Antibody Fv against a putative quinol monooxygenase from uncultured Oscillibacter sp.

The target is a putative quinol monooxygenase from uncultured Oscillibacter sp., and the binder is an antibody Fv with one VH and one VL chain, each numbered sequentially from its first residue.

Target sequence: MIILHVSYTLKDPRQRSFFCAALAEEGVLSATRREEGCREYRLFFPADREEEAFLLEIWDDPVSMAAHKATKQFYRLQELKTGYVLATAVKKYELPGIAH

Starting design: VH: QVQLQQPGAELVRPGASVKLSCKASGYTSTPASMNWFKQRPDQGLEWIGRIYTKSGVAHYNQKFKDKAILTVDRSSSTAYMQLSSLTSEDSAVYYCTRTRYDIDTEKLDEYWGQGTSVTVSS VL: DVVMTQTPLSLPVSLGDQASISCRSSQTLGKNPKFTSLHWYLQKPGQSPKLLIYKVSNRASGVPDRFSGSGSGTDFTLKISRVEAEDLGVYFCSQALLFPITFGGGTKLEIK

Predicted structure:
Amino acid sequence: MIILHVSYTLKDPRQRSFFCAALAEEGVLSATRREEGCREYRLFFPADREEEAFLLEIWDDPVSMAAHKATKQFYRLQELKTGYVLATAVKKYELPGIAH
Amino acid sequence: QVQLQQPGAELVRPGASVKLSCKASGYTSTPASMNWFKQRPDQGLEWIGRIYTKSGVAHYNQKFKDKAILTVDRSSSTAYMQLSSLTSEDSAVYYCTRTRYDIDTEKLDEYWGQGTSVTVSS
Amino acid sequence: DVVMTQTPLSLPVSLGDQASISCRSSQTLGKNPKFTSLHWYLQKPGQSPKLLIYKVSNRASGVPDRFSGSGSGTDFTLKISRVEAEDLGVYFCSQALLFPITFGGGTKLEIK
Repeated sequence: MIILHVSYTLKDPRQRSFFCAALAEEGVLSATRREEGCREYRLFFPADREEEAFLLEIWDDPVSMAAHKATKQFYRLQELKTGYVLATAVKKYELPGIAH
Repeated sequence: QVQLQQPGAELVRPGASVKLSCKASGYTSTPASMNWFKQRPDQGLEWIGRIYTKSGVAHYNQKFKDKAILTVDRSSSTAYMQLSSLTSEDSAVYYCTRTRYDIDTEKLDEYWGQGTSVTVSS
Repeated sequence: DVVMTQTPLSLPVSLGDQASISCRSSQTLGKNPKFTSLHWYLQKPGQSPKLLIYKVSNRASGVPDRFSGSGSGTDFTLKISRVEAEDLGVYFCSQALLFPITFGGGTKLEIK
């Protein structure tokens, strides 16, 4: 099981709500959640960092993550990031298989 | 098919405000963005801002952040742009658009209103 | 702001000619057209702009296949294989990748 803590630093903190609305209303979030092997894909606003948006990703395995990077919703996310995001930081946590 | 209805003309005095409407008809329940553009004959097209119809969240061109306020009324399928502190530089044709990017088909659908001619005269 | 420069400013043609319009951006719009929100519009006299081509090369609904777009990075081209009377008007390129969204100054396609 793979957990990604994705932190976006926005070019303009005033546009955080719009960036997140775009991901939601264009179907990027919902299309990603429908992918095989996607356990969690959720966007948060850090309470004390108005310039940041946080994306929690949980994937079954590396095969699922690799497949995600070839999807239309992943490409749309990369395009939107070009307009809104100054920097992306990723922390990856790999857990041994969980019997569930 | 989506159609966007804008009033044809507005004549206003310097210093006043005007609220321009853009009424969508046809299939309008799908989430979309509404954009506003300014066109002057000698200045071309300028993007003013964009608003998402479901959330009402707007993104402005910095040039217009103190000039324009974008809103939506989902119950009437109408987008609004209020222009304030009008000067002769605000005399232009103003267009609204309804733009939808379909994530599944990767198609962009975009419909333009016919424009509102705003004349600011002393 | 990304400056979009179109050439030529005026393009006189005979009906049936091929026409080619250039658009150059002051900053790269990326290498992959799938990530490049570079669009083309036609504005006929007395009308609003209409979307012709989106993301470099994709024709909008109802646009004839005589219209094609190409390019990457900073250099983009719209081609009309055989100009028809209904193709006359002012063509604009725009980029919607970087904010603010910006437009080229226009190219007037006209007879002779």

The structures and effects below are computed, not measured: each effect comes from comparing the interface scores that a structure prediction model gives to two designs.

The first mutant carries VH Y101F with VL K34R, F35M and L97D. Together these swaps are predicted to be harmless, and the working design stays as it was. VH F101, in CDR-H3, still packs against target R76, so the lost hydroxyl seems to matter little there. In CDR-L1, R34 reaches target Y75 while M35 moves from Y75 to E79. In CDR-L3, D97 gives up E79 but keeps T82 and adds a backbone-to-backbone hydrogen bond with G83. The salt bridge from VH D104 to target R34 disappears, so gains and losses may roughly cancel.

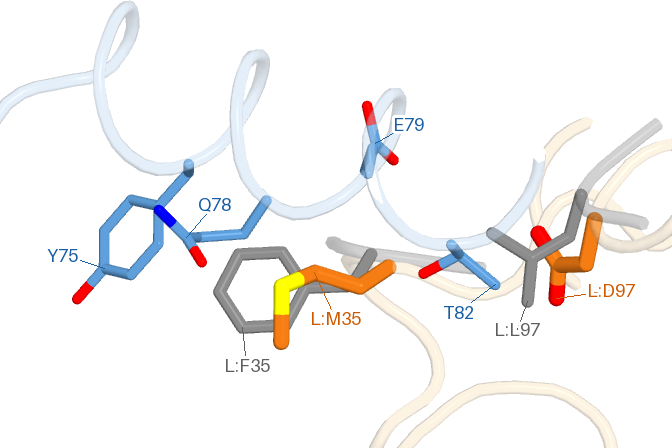
VL L97D and F35M, with target Y75, Q78, E79 and T82; the old side chains are gray, the new ones orange and the target's residues blue. These views use one predicted model apiece and draw its polar contacts as dashes; a bond that most other predictions lack is treated as absent in the text.

The next mutant has a single swap, VL L97T. It is expected neither to help nor to hurt, and it is not carried forward. Leucine at this CDR-L3 position packs on target E79 and T82; the smaller threonine keeps only T82. The contact with E79 is probably worth little by itself.

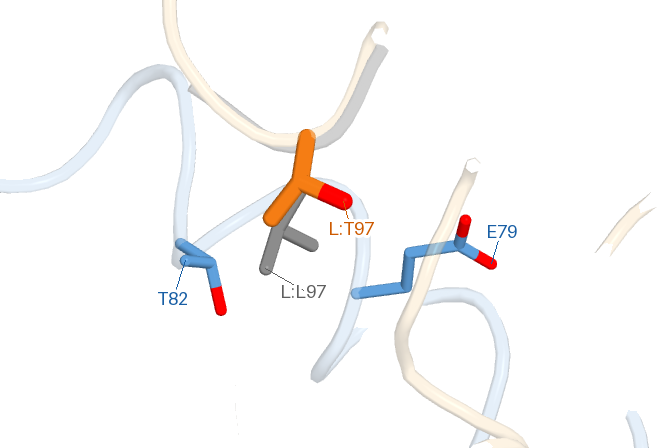
VL L97T, with target E79 and T82.

Four VH swaps come next: Y52S in CDR-H2, and Y101S, I103W and D104N in CDR-H3. This mutant is predicted to weaken binding severely, so the working design is kept. Before the change, Y52 packs on target F18, A22, E25 and E26 and hydrogen-bonds to E26; Y101 packs on R76; I103 packs on G27, Q73 and R76; and D104 forms a salt bridge with R34. The model finds no reliable placement for the mutant, so its new contacts cannot be read. A likely factor is the loss of two aromatic rings and a negative charge at once, though no single swap can be blamed.

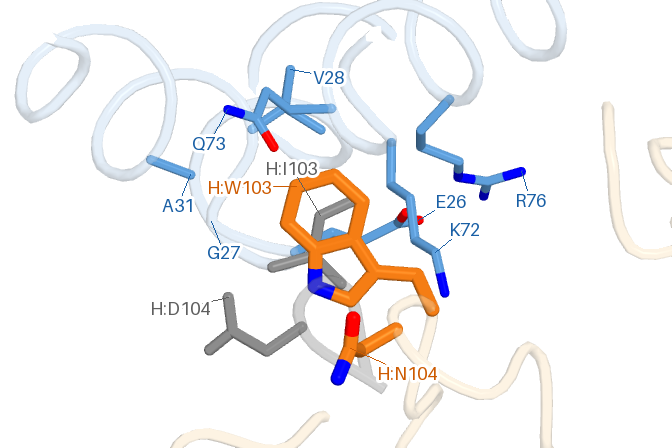
VH I103W and D104N, with target E26, G27, V28, A31, K72, Q73 and R76.

The next mutant combines VH R50G with VL S37L and K55N. It is predicted to destabilize the complex, and the working design does not change. R50, in CDR-H2, packs on target F18, and glycine has no side chain to do so. In CDR-L1, S37 trades its hydrogen bond to target E79 for leucine's packing. In CDR-L2, K55 loses its salt bridge with E79, though also its closeness to the like-charged R76. The probable cost is that acidic E79 loses both its polar and its charged partner.

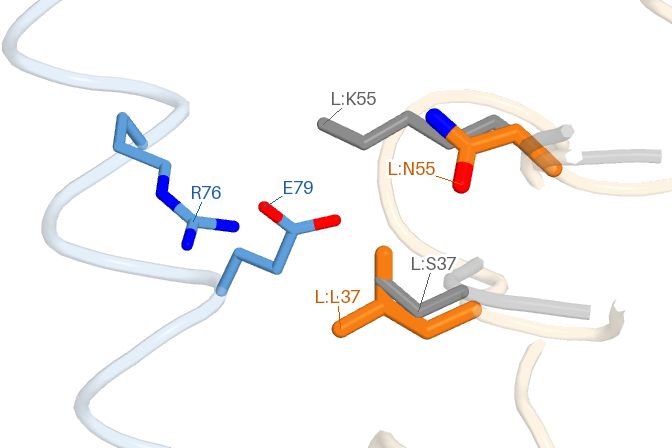
VL S37L and K55N, with target R76 and E79.

This mutant brings together VH R50F, H59D and E106D with VL L97N. It is predicted to be very harmful, and none of it is retained. In the working design, H59 in CDR-H2 packs on target Q15, F18 and Y84 and hydrogen-bonds to Y84, while E106 in CDR-H3 packs on K72. The mutant has no dependable pose to compare. Aspartate at 59 cannot replace histidine's ring between two aromatic target residues, which may contribute, but the four swaps are not separated.

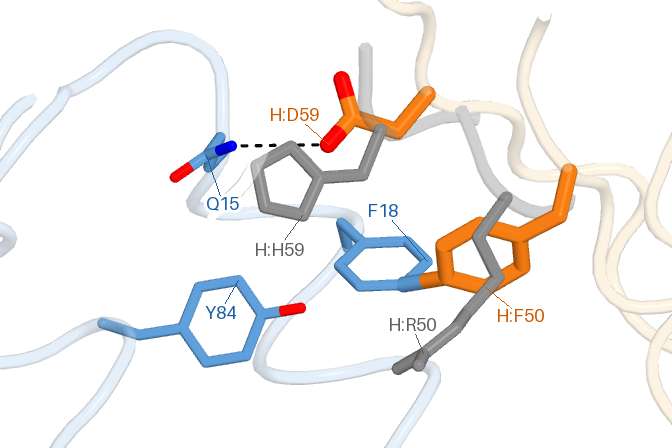
VH H59D and R50F, with target Q15, F18 and Y84.

Next are VH P31A and V57G with VL L97F. The trio is predicted to diminish binding greatly, so the working design stands. In CDR-H1, P31 packs on target E25, and alanine hardly reaches it. In CDR-H2, V57 packs on S17, F18 and A21, and glycine keeps only a trace of F18. VL F97 still covers E79 and T82, as leucine did. The inferred problem is lost hydrophobic surface on the VH side, where Y101 and I103 also let go of R76.

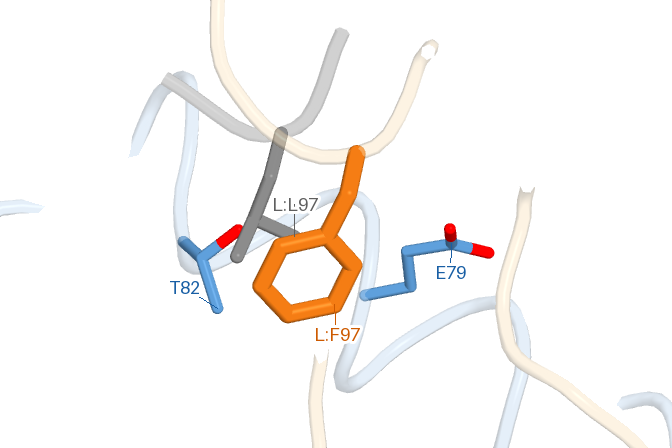
VL L97F, with target E79 and T82.

The following mutant pairs VH I103Y with VL G30N and K31P. It is predicted to strengthen binding, and all three swaps enter the working design. In CDR-H3, I103 touches target G27, Q73 and R76; Y103 keeps these and adds V28, A31 and K72. N30 has no steady contact with the target, and P31 only grazes T82. The broader aromatic side chain at 103 is the likeliest source of the gain, although the VL swaps were not tested apart from it.

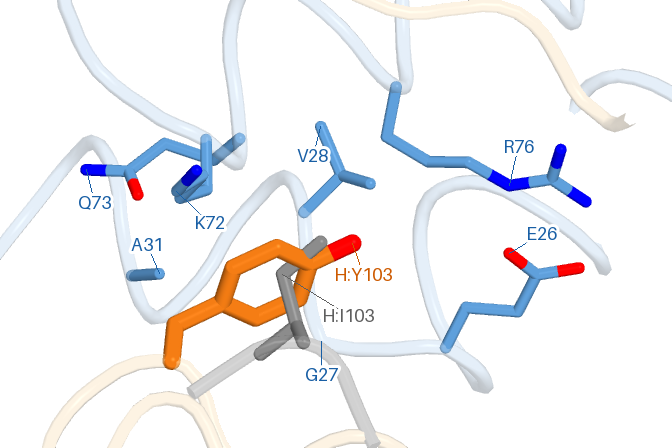
VH I103Y, with target E26, G27, V28, A31, K72, Q73 and R76.

VH R50Y and Y103S are now combined with VL L97K. This mutant is predicted to destabilize the complex drastically, and the working design is unchanged. Y103 had been packing on six target residues, and serine is too small to cover them. That is a reasonable suspect, but with no trustworthy pose for the mutant, the shares of R50Y and L97K remain unknown.

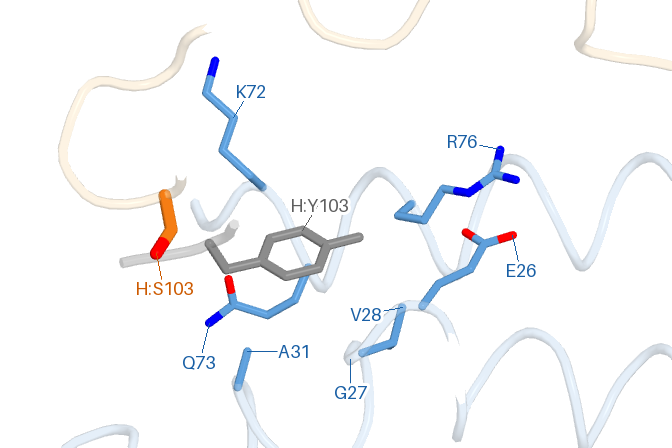
VH Y103S laid onto the earlier design's pose, with target E26, G27, V28, A31, K72, Q73 and R76.

Another mutant joins VH Y52F and Y103I with VL K34L. It is expected to hurt binding, and nothing is carried forward. F52 lacks the hydroxyl, loses the hydrogen bond to target E26 and packs only on A21. I103 shrinks back to Q73 and R76, and L34 no longer packs on Y75. The whole binder also shifts, costing CDR-H2 two backbone hydrogen bonds to E25, so the losses cannot be pinned on one side chain.

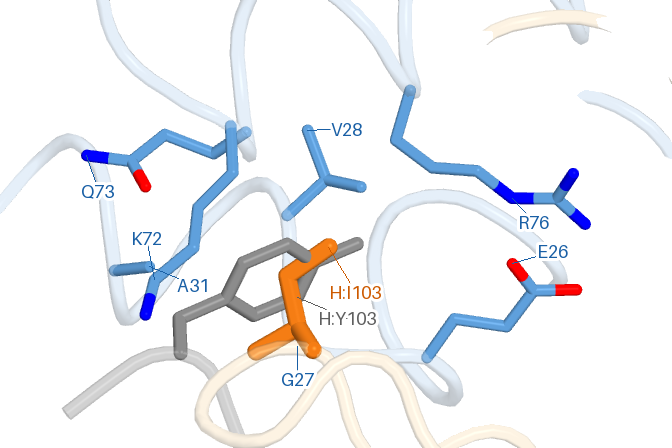
VH Y103I, with target E26, G27, V28, A31, K72, Q73 and R76.

VH V57A and Y103L are tried with VL K34Q. The combination is predicted to weaken binding, leaving the working design in place. A57 keeps target F18 but drops S17 and A21. L103 holds G27, V28, Q73 and R76 but misses A31 and K72, while Q34 still packs on Y75. Smaller side chains at 57 and 103 cover less of the target, which may explain the result; the salt bridge between VH D104 and target R34 is also lost.

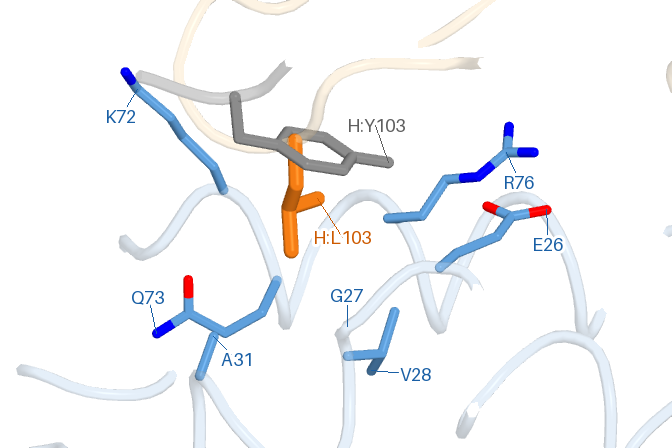
VH Y103L, with the old binder laid onto the new pose, and target E26, G27, V28, A31, K72, Q73 and R76.

The next set is VH K54R with VL P33F, A96G and L98F. It is predicted to boost binding, and all four swaps join the working design. R54, in CDR-H2, preserves what lysine did: a backbone hydrogen bond to target E25 and packing on it, with a positive charge beside an acid. In CDR-L1, F33 newly packs on Q78. In CDR-L3, F98 stays on T82, and G96 has no steady target contact. Added aromatic surface on VL is a plausible reason, but the swaps were not isolated.

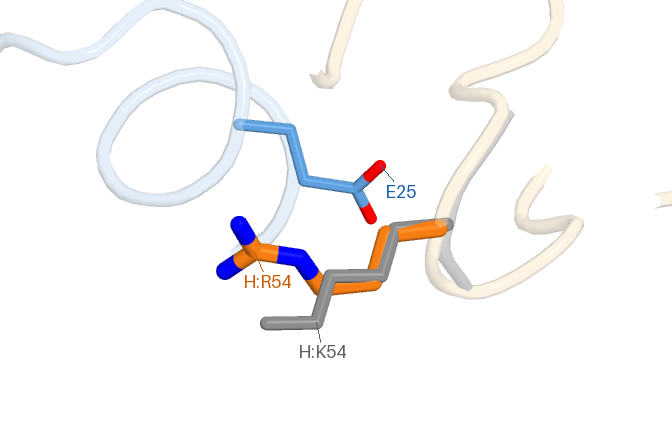
VH K54R, with target E25.

VH P31F, Y52W and S55D are grouped with VL S37E. This mutant is predicted to be severely harmful, so the working design remains. S55 hydrogen-bonds to target E25 through both backbone and side chain, and S37 does the same with E79. Both swaps put a negative charge near a target acid, where repulsion is expected. The model offers no firm pose, and the parts played by F31 and W52 stay open.

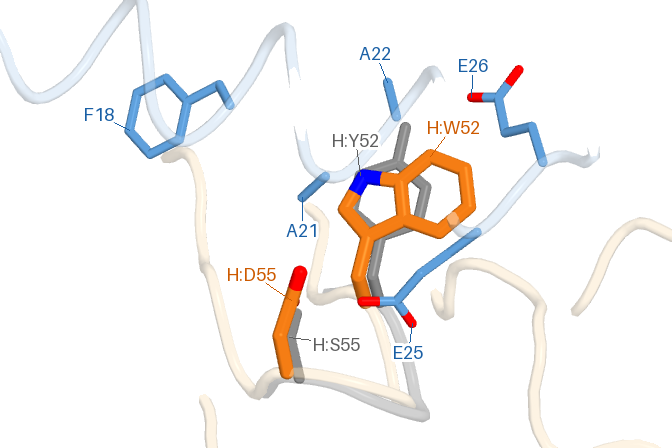
VH Y52W and S55D laid onto the earlier design's pose, with target F18, A21, A22, E25 and E26.

Four VL swaps follow: F33L, L97M, F98D and F99Y. Together they are predicted to weaken binding, and the working design is kept. L33 still packs on target Q78 and Y99 still packs on G83 and Y84, but M97 loses T82 and D98 loses its only steady contact, also T82. Replacing a greasy ring with a charged side chain at 98 is the clearest change, though not a proven cause.

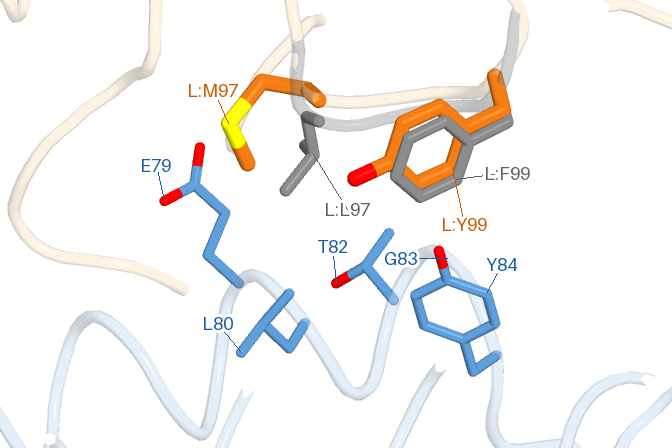
VL L97M and F99Y, with target E79, L80, T82, G83 and Y84.

The next mutant contains VH T53I, Y101D and Y103W. It is predicted to diminish binding severely, and the working design is retained. I53 keeps its backbone hydrogen bond to target E25. W103 even gains contacts, including a side-chain hydrogen bond to the backbone of E26, but loses A31. Elsewhere, VH P31 leaves E25 and VL K55 loses its salt bridge with E79. These contacts do not account for so large a drop.

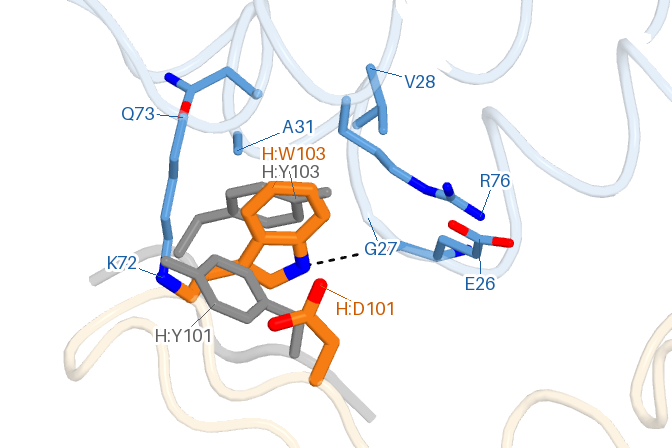
VH Y103W and Y101D, with target E26, G27, V28, A31, K72, Q73 and R76.

VH Y52H is tested alone. This one swap is predicted to destabilize the complex badly, so the working design keeps its tyrosine. Y52 packs on target A21, A22, E25 and E26 and hydrogen-bonds to E26. Histidine is smaller and lacks the phenol group, which may be why it cannot stand in. The model settles on no clear pose for it.

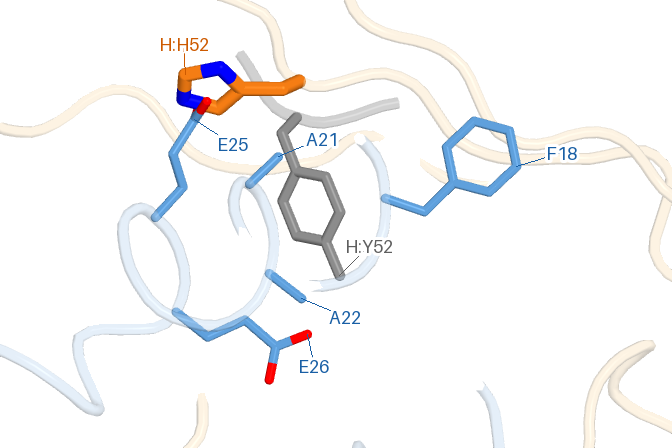
VH Y52H laid onto the earlier design's pose, with target F18, A21, A22, E25 and E26.

VL F99P, in CDR-L3, is also tested alone. It is predicted to be helpful, and P99 becomes part of the working design. Both side chains pack on target G83 and Y84, so the local contacts do not explain the gain. Across the interface, VH R50 and Y52 now pack on F18 and H59 on Q15, while V57 leaves A21. Proline's smaller, more rigid shape may suit this spot better.

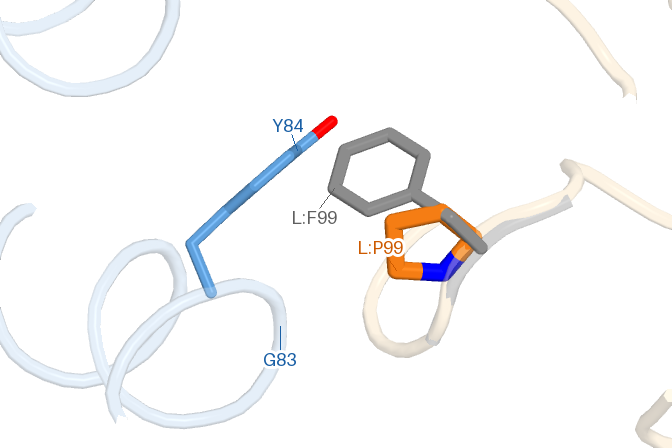
VL F99P, with target G83 and Y84.

VH Y52F, S55L and D109S make up the next mutant. It is predicted to weaken binding, and the working design is not altered. F52 keeps all of tyrosine's packing but loses the hydrogen bond to target E26. L55 gives up both hydrogen bonds to E25 and barely meets it, while residue 109 has no steady target contact either way. Lost polar pairing with the two acids is the likely trouble, even though R50 gains a salt bridge with E26.

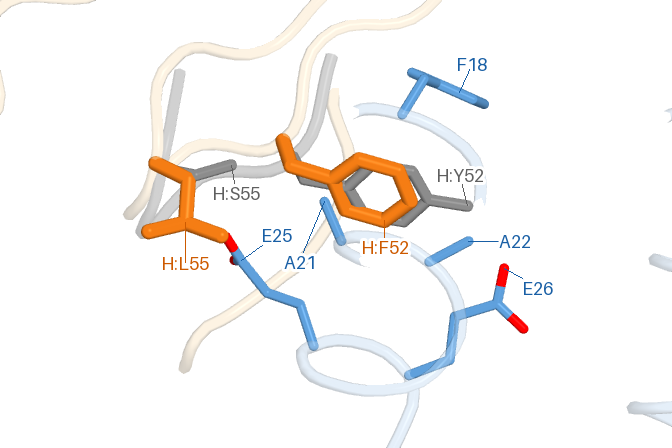
VH Y52F and S55L, with target F18, A21, A22, E25 and E26.

The last mutant is VH R54K, a single swap back to the starting residue. It is predicted to make no real difference, so R54 stays. Lysine keeps the backbone hydrogen bond to target E25 and the packing on it, and either side chain brings a positive charge to that acid. The only listed loss is remote: VL F33 no longer packs on Y75.

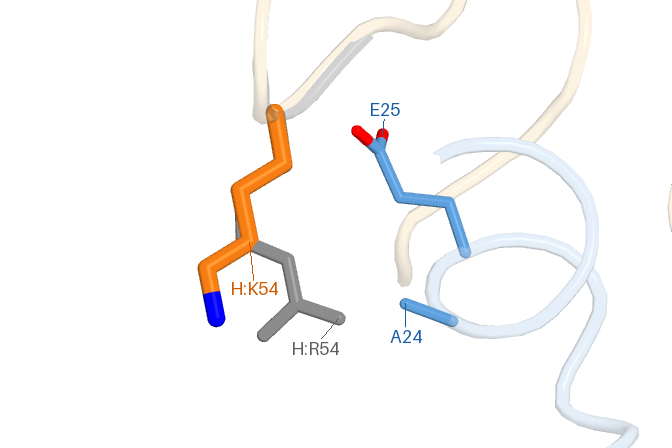
VH R54K, with target A24 and E25.

The best design overall is therefore the one completed by VL F99P. It differs from the start by VH K54R and I103Y and by VL G30N, K31P, P33F, A96G, L98F and F99P, and it is predicted to bind far more strongly than the start.

Final design: VH: QVQLQQPGAELVRPGASVKLSCKASGYTSTPASMNWFKQRPDQGLEWIGRIYTRSGVAHYNQKFKDKAILTVDRSSSTAYMQLSSLTSEDSAVYYCTRTRYDYDTEKLDEYWGQGTSVTVSS VL: DVVMTQTPLSLPVSLGDQASISCRSSQTLNPNFKFTSLHWYLQKPGQSPKLLIYKVSNRASGVPDRFSGSGSGTDFTLKISRVEAEDLGVYFCSQGLFPPITFGGGTKLEIK

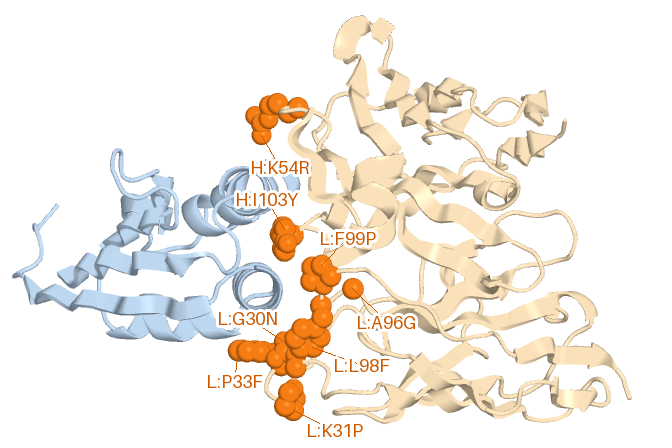
The whole final complex, with the target pale blue, the binder pale orange and the side chains that differ from the start shown as orange spheres.

What the predictions favor is a binder that matches both the greasy and the charged parts of this surface. VH Y52 is the firmest requirement: histidine alone is predicted to be very damaging, and serine, phenylalanine and tryptophan appear only in losing groups. It seems to need both a broad ring, for target F18, A21 and A22, and a hydroxyl, for E26. At VH 103, tyrosine is favored along the helix faces around V28, A31, K72 and Q73; serine, isoleucine, leucine and tryptophan all fare worse, though always alongside other swaps.

Next to target E25, VH 54 wants a positive side chain, and lysine and arginine look interchangeable. VH S55 is best left small and able to hydrogen-bond, since aspartate and leucine occur only in losing groups. VH V57 and H59 fill the area around F18, and the smaller or acidic replacements tried there also came in losing groups. On VL, S37 and K55 offer E79 a hydrogen bond and a positive charge, so added acid or lost polarity is a risk there.

VL 99 favors proline, the clearest single gain. VL 98 appears to prefer a hydrophobic side chain over aspartate, while VL 97 is more forgiving, with threonine alone predicted to be harmless. Above all, the predictions advise against placing acids beside E25, E26 or E79, and against trimming the side chains that cover F18 and the helix around Q73.